Interviewer: How does a small protein grip a site made mostly of loops, where aromatic rings and exposed backbone lie beside charged side chains? The target is a DUF4367 domain-containing protein from Eubacteriales.

Target sequence: MVLMTTLSLPIALAQQGTAIGLPSPIFEATAEEAAKASGTFGAKLPEGAMDISYSYIKGKDRPVIFQVIFTWEEAKCSIRVFKGTQIEDLSGMFYPWAYDEEITIGVYPSHVMYNEGEVGVVIWYDEHNELVYNASIEGDVTLEKLMDLAIVNTK

Starting minibinder: GKVLDWTENSEEKIEEIIEKLKESYRKNPKRKKDLKIGAIIKAYWKNYKKGKLVKAKLELDGKILTIYTDLGEEIEFELSEEGLKILKKVL

Co-folded model of the target and the binder:
């Protein structure tokens, strides 16, 4: 079982402009600003998504990452989108995974990793647009919920 | 609090933390939390070594151990009393 500490993460990242100067790599934005900054189309959200916030993430030697964070099915979810030419995991969710499989979702090469009921990530690659998607659920995750997040964004 | 910024030279300290947390669980199976914290640190360290994380650090503040990464995550753990002793000694 993944430790509860992953569920206590971190409203604090965006507020960390402390005197020590450890700036967050996360920049709060509107959906439109985040899509523009990342060079993506952003992400579509499932019916019933709540507490929606948008941002983009800048890091050294990586594409700018569009991010939307939301609550859905009583779990904290995120979708990250960035330019790329292959499946890549920039979800930031690096756990020992009980389920860890490469699959295909529609026509998209995909990678699914999850610990059921705790935390999970689905990654898919849209070759046509050269966009990589990472969707995450922290909470009561199932394969079906991860697939639902991907399906909303593969149409 | 105490901080360990991850570099190529951090491996001995990171591995020491992981092994001592595993030993904590071995000495008392009720400390399953310590084993799980170690496993997560190991997974993040593996991704740092692979280059998926360019910057990361561990920070200890009171009983709270946090992993910070350049992907914006703060992974917080509330340490057991034994976990706290381990982290204070290594950090």
């Amino acid at each position: 079982m993944v430790l509860m500490t992953t569920l206590s993460l971190p409203i604090a990242l965006a507020q960390q402009g402390t005197a020590i100067g450890l700036p967050s790599p996360i920049f709060e934005a509107t959906a439109e600003e985040a899509a523009k900054a990342s060079g993506t189309f952003g992400a579509k959200l499932p019916e019933g998504a709540m507490d929606i916030s948008y941002s983009y993430i800048k890091g050294k030697d990586r594409p700018v990452i569009f991010q939307v964070i939301f609550t859905w099915e009583e779990a904290k979810c995120s979708i990250r989108v960035f330019k790329g030419t292959q499946i890549e995991d920039l979800s930031g969710m690096f756990y020992p995974w009980a389920y860890d499989e490469e699959i295909t979702i529609g026509v998209y090469p995909s990678h699914v990793m999850y610990n059921e009921g705790e935390v999970g990530v689905v990654i898919w690659y849209d070759e046509h647009n050269e966009l990589v998607y990472n969707a995450s659920i922290e909470g009561d995750v199932t394969l079906e919920k991860l697939m639902d997040l991907a399906i909303v964004n593969t149409k | 609090g105490k901080v360990l910024d991850w570099t190529e030279n951090s491996e001995e300290k990171i591995e020491e933390i992981i092994e001592k947390l595993k030993e904590s669980y071995r000495k008392n199976p009720k400390r399953k939390k310590d084993l799980k914290i170690g496993a997560i640190i190991k997974a993040y360290w593996k991704n740092y070594k692979k280059g998926k994380l360019v910057k990361a650090k561990l920070e200890l503040d009171g009983k709270i151990l946090t992993i910070y990464t350049d992907l914006g995550e703060e992974i917080e753990f509330e340490l057991s009393e034994e976990g706290l002793k381990i982290l204070k000694k290594v950090l």

Designer: It has to cover the greasy parts while giving polar groups partners. Here the binder's second helix lies against the target's F94 and Y95, while its loops and fourth strand meet the target's R62, R80 and G92. Every structure and change in binding described is a prediction, not a measurement. Each mutant is compared with the template, the best design so far.

Interviewer: What does K36W/Y44S/G72M do to the binder?

Designer: In the second helix, K36 has no regular partner, while Y44 rests on the target's F94 and hydrogen-bonds to its G92 backbone. G72, in the fourth strand, grazes the target's P25 and I26. This mutant is expected to be a much weaker binder. No reliable pose emerges, so blame is hard to assign.

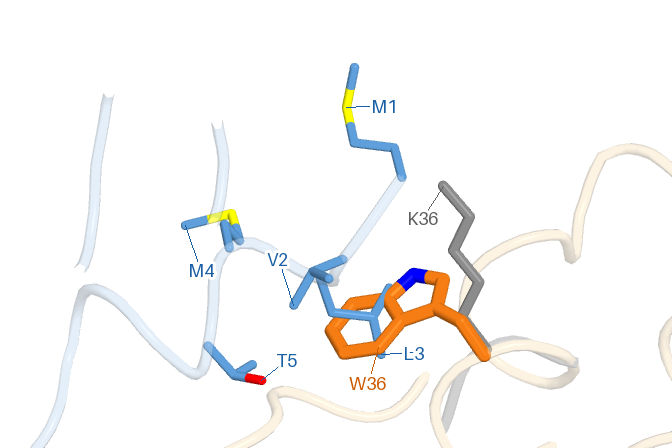
K36W on the template's pose near target M1 to T5, with the old side chain gray, the new orange and target residues blue. Each close-up shows one of several predicted models, with close polar atoms joined by dashes; the description keeps to bonds found in a majority of the models.

Interviewer: And Y44L/F77T?

Designer: Y44 changes again, alongside F77, a strand residue without lasting target contact. The pair is expected to reduce affinity sharply, with no dependable placement. Leucine lacks tyrosine's ring and hydroxyl, though losing F77 might also disturb the fold.

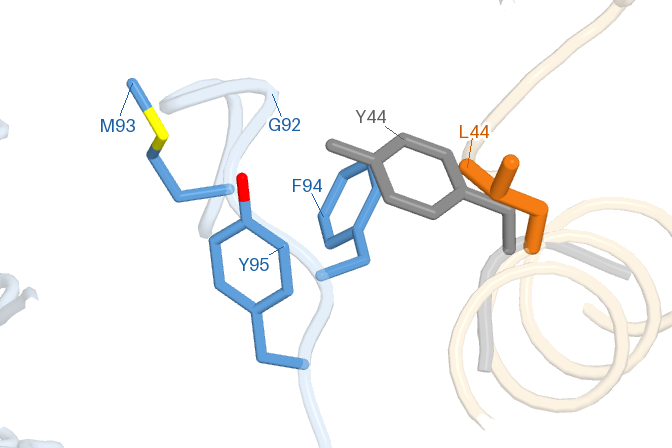
Y44L on the template's pose beside target G92, F94 and Y95.

Interviewer: What about A39M/L71A/F77L?

Designer: Besides F77, this alters helical A39, which brushes the target's P96, and loop residue L71, which nestles among the target's R62, L90, G92 and F94 and bonds through its backbone to R80. A far weaker binder is expected. The pose is uncertain, but alanine plausibly leaves a hollow.

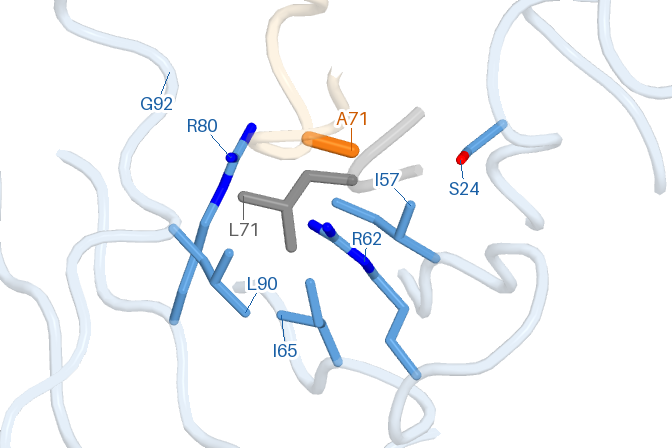
L71A near target R62, R80 and L90.

Interviewer: Suppose that leucine grows, in I40F/L71Y/E74T?

Designer: Helical I40 leans on the target's Y95, and strand residue E74 skims its A12 and Q16. Together the swaps are expected to reduce affinity greatly. Either new ring could crowd the interface, but there is no trustworthy pose to check.

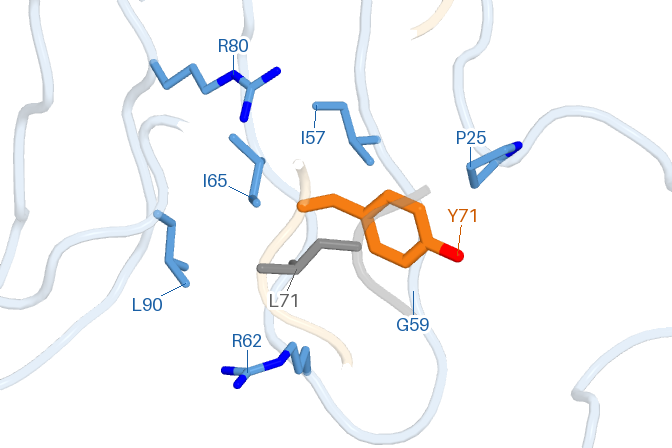
L71Y near target I57, R62 and R80.

Interviewer: How does Y44I/L71Y fare?

Designer: Both original residues touch the target's G92 and F94. The mutant is expected to be a much weaker binder, its position unresolved. Altering two neighbors of one patch probably spoils the fit.

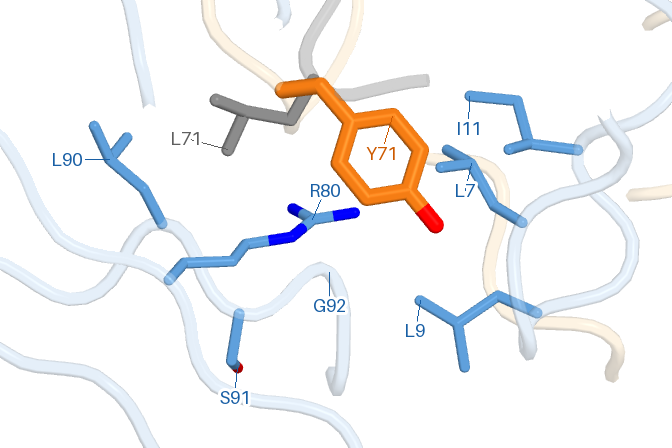
L71Y near target R80, L90 and G92.

Interviewer: And L71A/G72A/E74L?

Designer: These replace the well-surrounded leucine and two lightly engaged strand residues. They are expected to reduce affinity steeply, and no credible complex forms. Leucine's lost bulk or glycine's lost flexibility could be responsible.

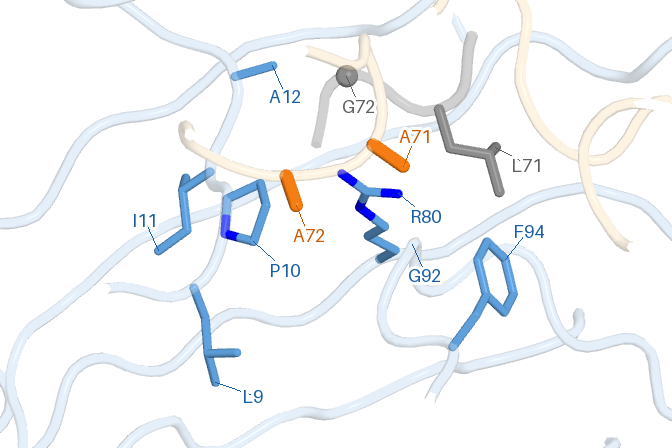
L71A and G72A near target R80, G92 and F94.

Interviewer: What happens with Y44I/D70Q/E74I?

Designer: The newly altered position is D70, a loop residue holding the target's R62 by a salt bridge and a backbone hydrogen bond. A far weaker binder is expected, again without a settled pose. Neutral glutamine cannot form that salt bridge, though the other swaps may matter as much.

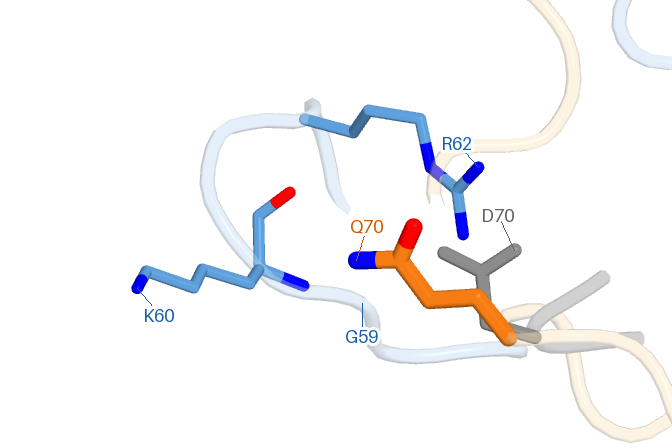
D70Q on the template's pose near target K60 and R62.

Interviewer: What of E74L/E78A?

Designer: E74 only skims the target, and E78, on the same strand, has no consistent partner. Removing both acids is expected to reduce affinity heavily. The placement is unreliable, and the original contacts do not explain why.

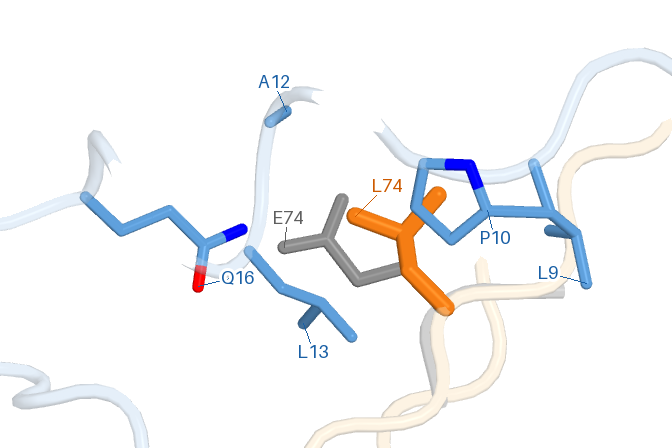
E74L on the template's pose near target A12 and Q16.

Interviewer: And A43V/E74L?

Designer: A43 sits in the second helix against the target's Y95, and E74 changes as before. Affinity is expected to stay about the same, so the template stays. Valine reaches the target's F94, Y95 and P96, and leucine meets its A14. The pose shifts and D70 loses its backbone bond, perhaps offsetting the gains. E74L is evidently tolerable in this combination.

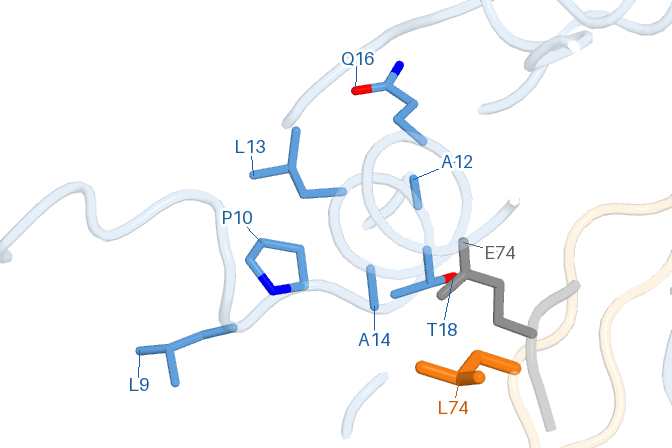
E74L near target A12, A14 and Q16.

Interviewer: What does V54D/G72I do?

Designer: Loop residue V54 just reaches the target's K60, while G72 grazes its P25 and I26. This is expected to be a much weaker binder, with no convincing pose. Aspartate might be repelled by the target's D61, or isoleucine might not fit.

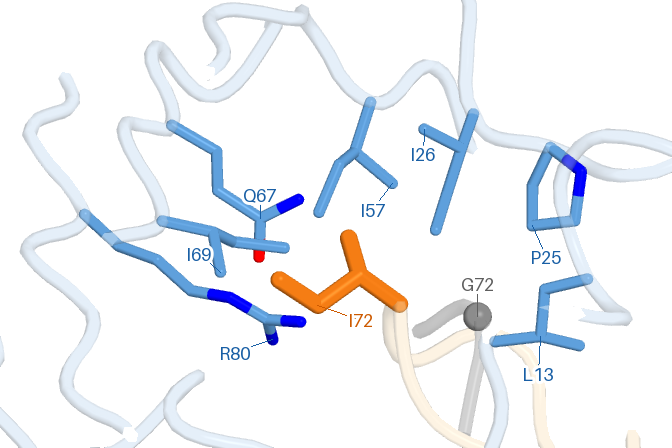
G72I on the template's pose near target P25, I26 and I57.

Interviewer: And A39N/V54F?

Designer: Both start with glancing contacts, A39 with the target's P96 and V54 with its K60. The pair is expected to enhance affinity and becomes the template. N39 remains peripheral, but F54 lies against the target's K60 and D61, plausibly covering their side-chain carbons. Elsewhere, binder K36 forms a salt bridge with the target's E118, and binder Y44 and K52 gain contact with its Y95 and F94 respectively. Neither swap is isolated.

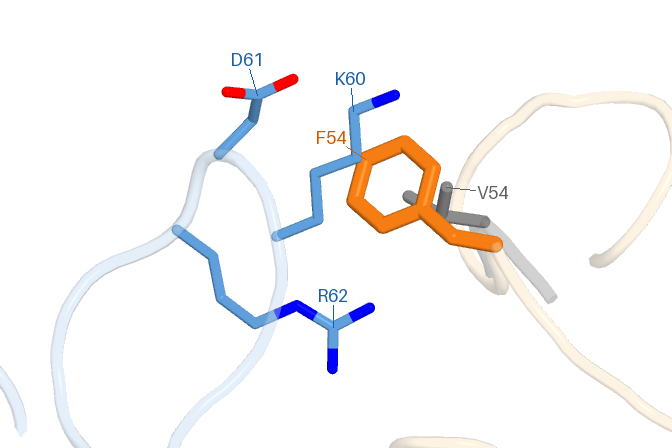
V54F beside target K60, D61 and R62.

Interviewer: From there, what about G72V/E74T?

Designer: G72 still grazes the target's P25 and I26, and E74 now hydrogen-bonds to its G17 backbone. The mutant is expected to be a weaker binder. Valine fits against the target's P25, I26 and I57, but threonine drops the hydrogen bond, the binder moves, and K52 loses its backbone bond to the target's R62. The added packing may cost too much polar contact.

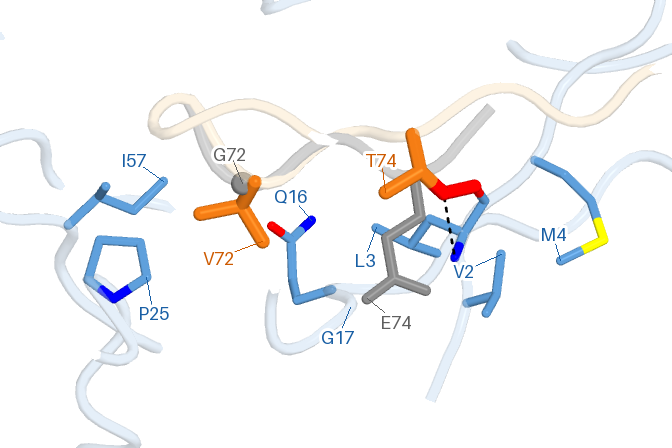
G72V and E74T near target G17, P25 and I57.

Interviewer: And Y44F/F54M/I75S?

Designer: Y44 bonds to the target's G92 and touches its F94 and Y95, F54 covers its K60 and D61, and strand residue I75 brushes its Y95. These swaps are expected to reduce affinity. In a shifted pose, F44 keeps the ring contacts without the hydrogen bond, and M54 reaches only the target's K60. Serine's new bond to the target's Y95 apparently cannot compensate.

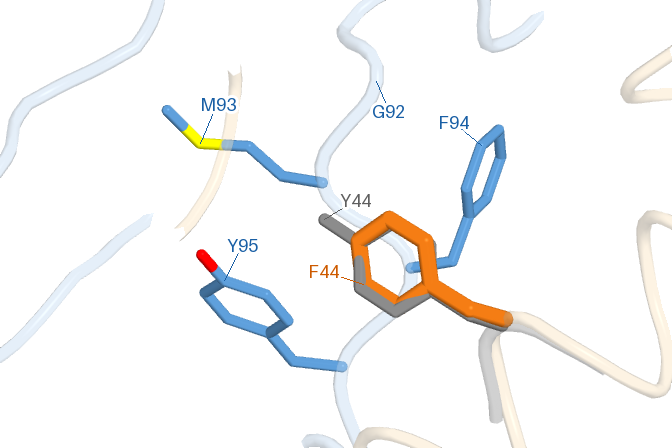
Y44F beside target G92, F94 and Y95.

Interviewer: How about D5Y/N39A/Y68H?

Designer: D5, in the first strand, has no stable partner. N39 skims the target's P96, and Y68, in the third strand, its G17. A much weaker binder is expected. No secure pose results, and such light contacts leave the cause unclear.

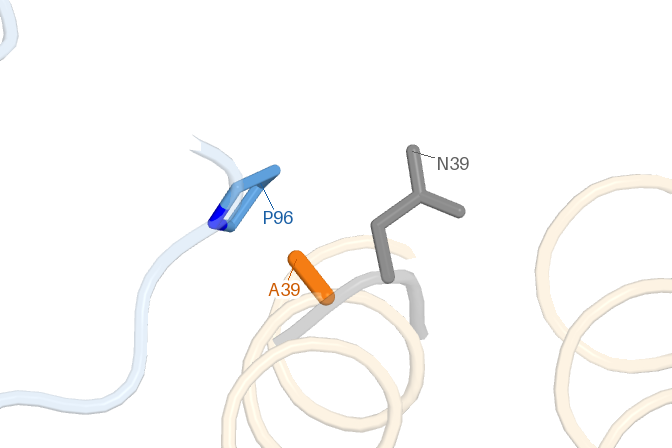
N39A beside target P96.

Interviewer: What does T7R/K22R/E73N do?

Designer: Loop residue T7 and first-helix K22 make no steady contact. Strand residue E73 forms a salt bridge with the target's R80 and touches its G92. This is expected to be a stronger binder and is carried forward. The pose adjusts, and N73 hydrogen-bonds to the target's R80 and S91 backbone, though binder K52 loses the target's D89 and F94. An amide both donates and accepts hydrogen bonds, which may suit this spot. Neither new arginine engages, but they could act indirectly.

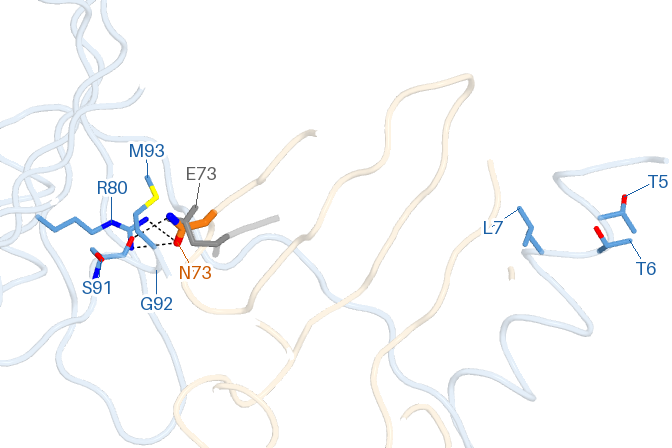
E73N near target R80, S91 and G92.

Interviewer: And K33E/K55A?

Designer: Helical K33, initially against the target's L3, now has no regular contact, and loop residue K55 rests on the target's L22. The swaps are expected to enhance affinity, giving a new template. E33 stays unengaged and alanine keeps the leucine contact. Binder R7 gains a bond to the target's G21 backbone, and K52 regains the target's F94. Less bulk or less positive charge may let the binder settle closer.

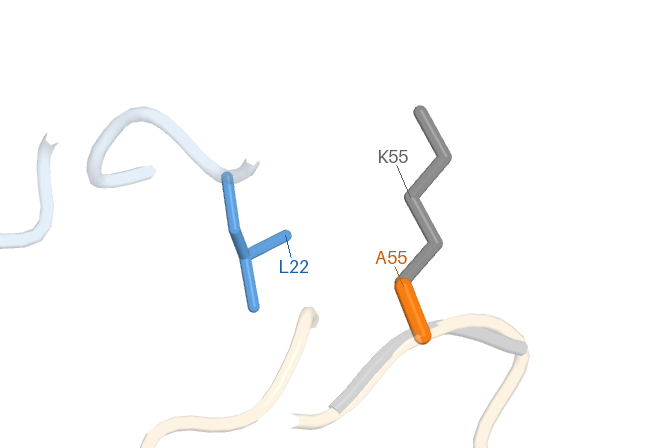
K55A beside target L22, with the old binder laid onto the new pose.

Interviewer: What about A56S/G72A/E76M?

Designer: Second-strand A56 brushes the target's L22, G72 its P25 and I26, and fourth-strand E76 has no firm partner. The mutant is expected to be a far weaker binder. Serine changes little, A72 presses on the target's P25, I26 and I57, and M76 bonds through its backbone to the target's T6. However, N73 loses its bond to the target's R80, so filling the space beside glycine may displace this strand.

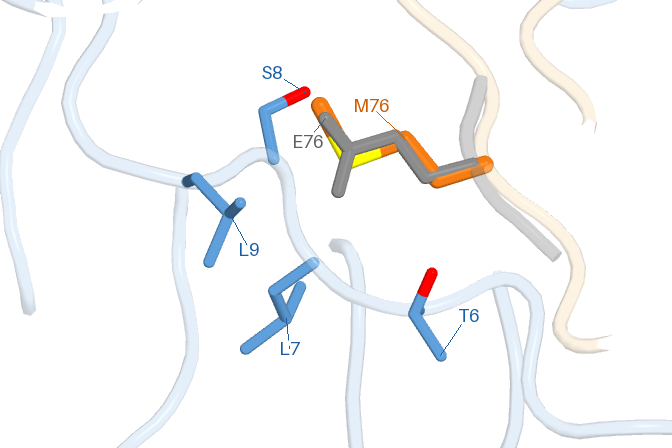
E76M near target T6, L7 and S8.

Interviewer: And E33I/L53Q?

Designer: E33 is unengaged, while loop residue L53 lies on the target's F94. The pair is expected to reduce affinity greatly. I33 finds no partner. Q53 leaves the ring, and its backbone, like D70's, bonds to the target's R62. As the binder shifts, R7 and K52 lose their contacts. A polar amide probably covers phenylalanine poorly.

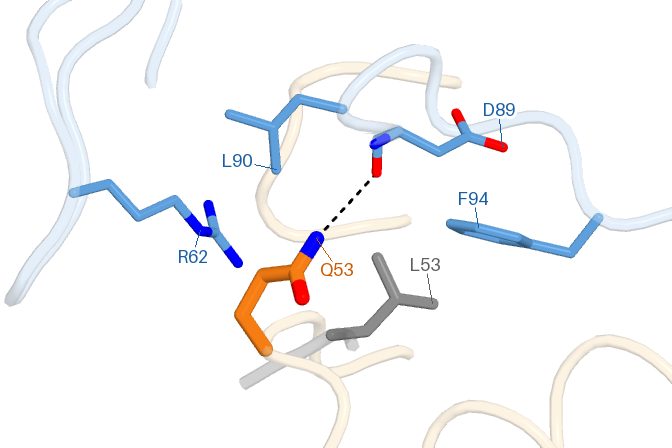
L53Q near target R62, L90 and F94.

Interviewer: Which design comes out best overall?

Designer: The one carrying T7R/K22R/K33E/A39N/V54F/K55A/E73N. It is expected to be a much stronger binder than the start, and its interface is confidently modelled.

Final sequence: GKVLDWRENSEEKIEEIIEKLRESYRKNPKRKEDLKIGNIIKAYWKNYKKGKLFAAKLELDGKILTIYTDLGNEIEFELSEEGLKILKKVL

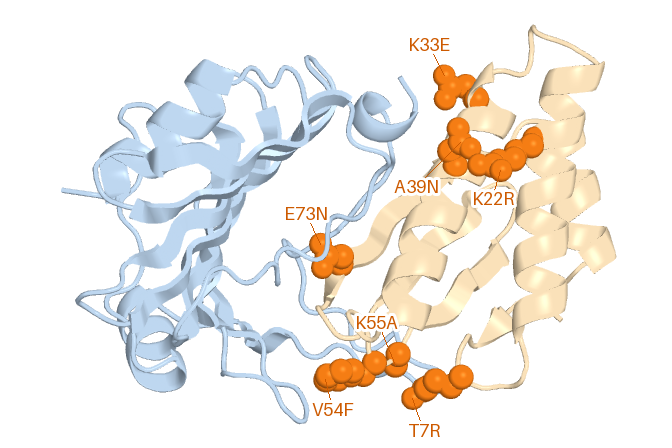
The final complex, with the target pale blue, the binder pale orange and changed side chains as orange spheres.

Interviewer: So what does this target want?

Designer: The predictions favor covering the target's F94 and Y95 with binder I40, A43, N47, K52, L53 and Y44, whose hydroxyl can also reach the target's G92 backbone. They favor leucine at binder position 71, an acid at 70 for the target's R62, and an amide at 73 for its R80 and S91. At the edges, an aromatic ring at 54, alanine at 55 and arginine at 7 accompany the predicted gains.

They disfavor replacing binder Y44, resizing L71, making L53 polar or adding a side chain at G72, even when that creates contacts. Because the swaps always come in groups, each preference for a single position remains an inference.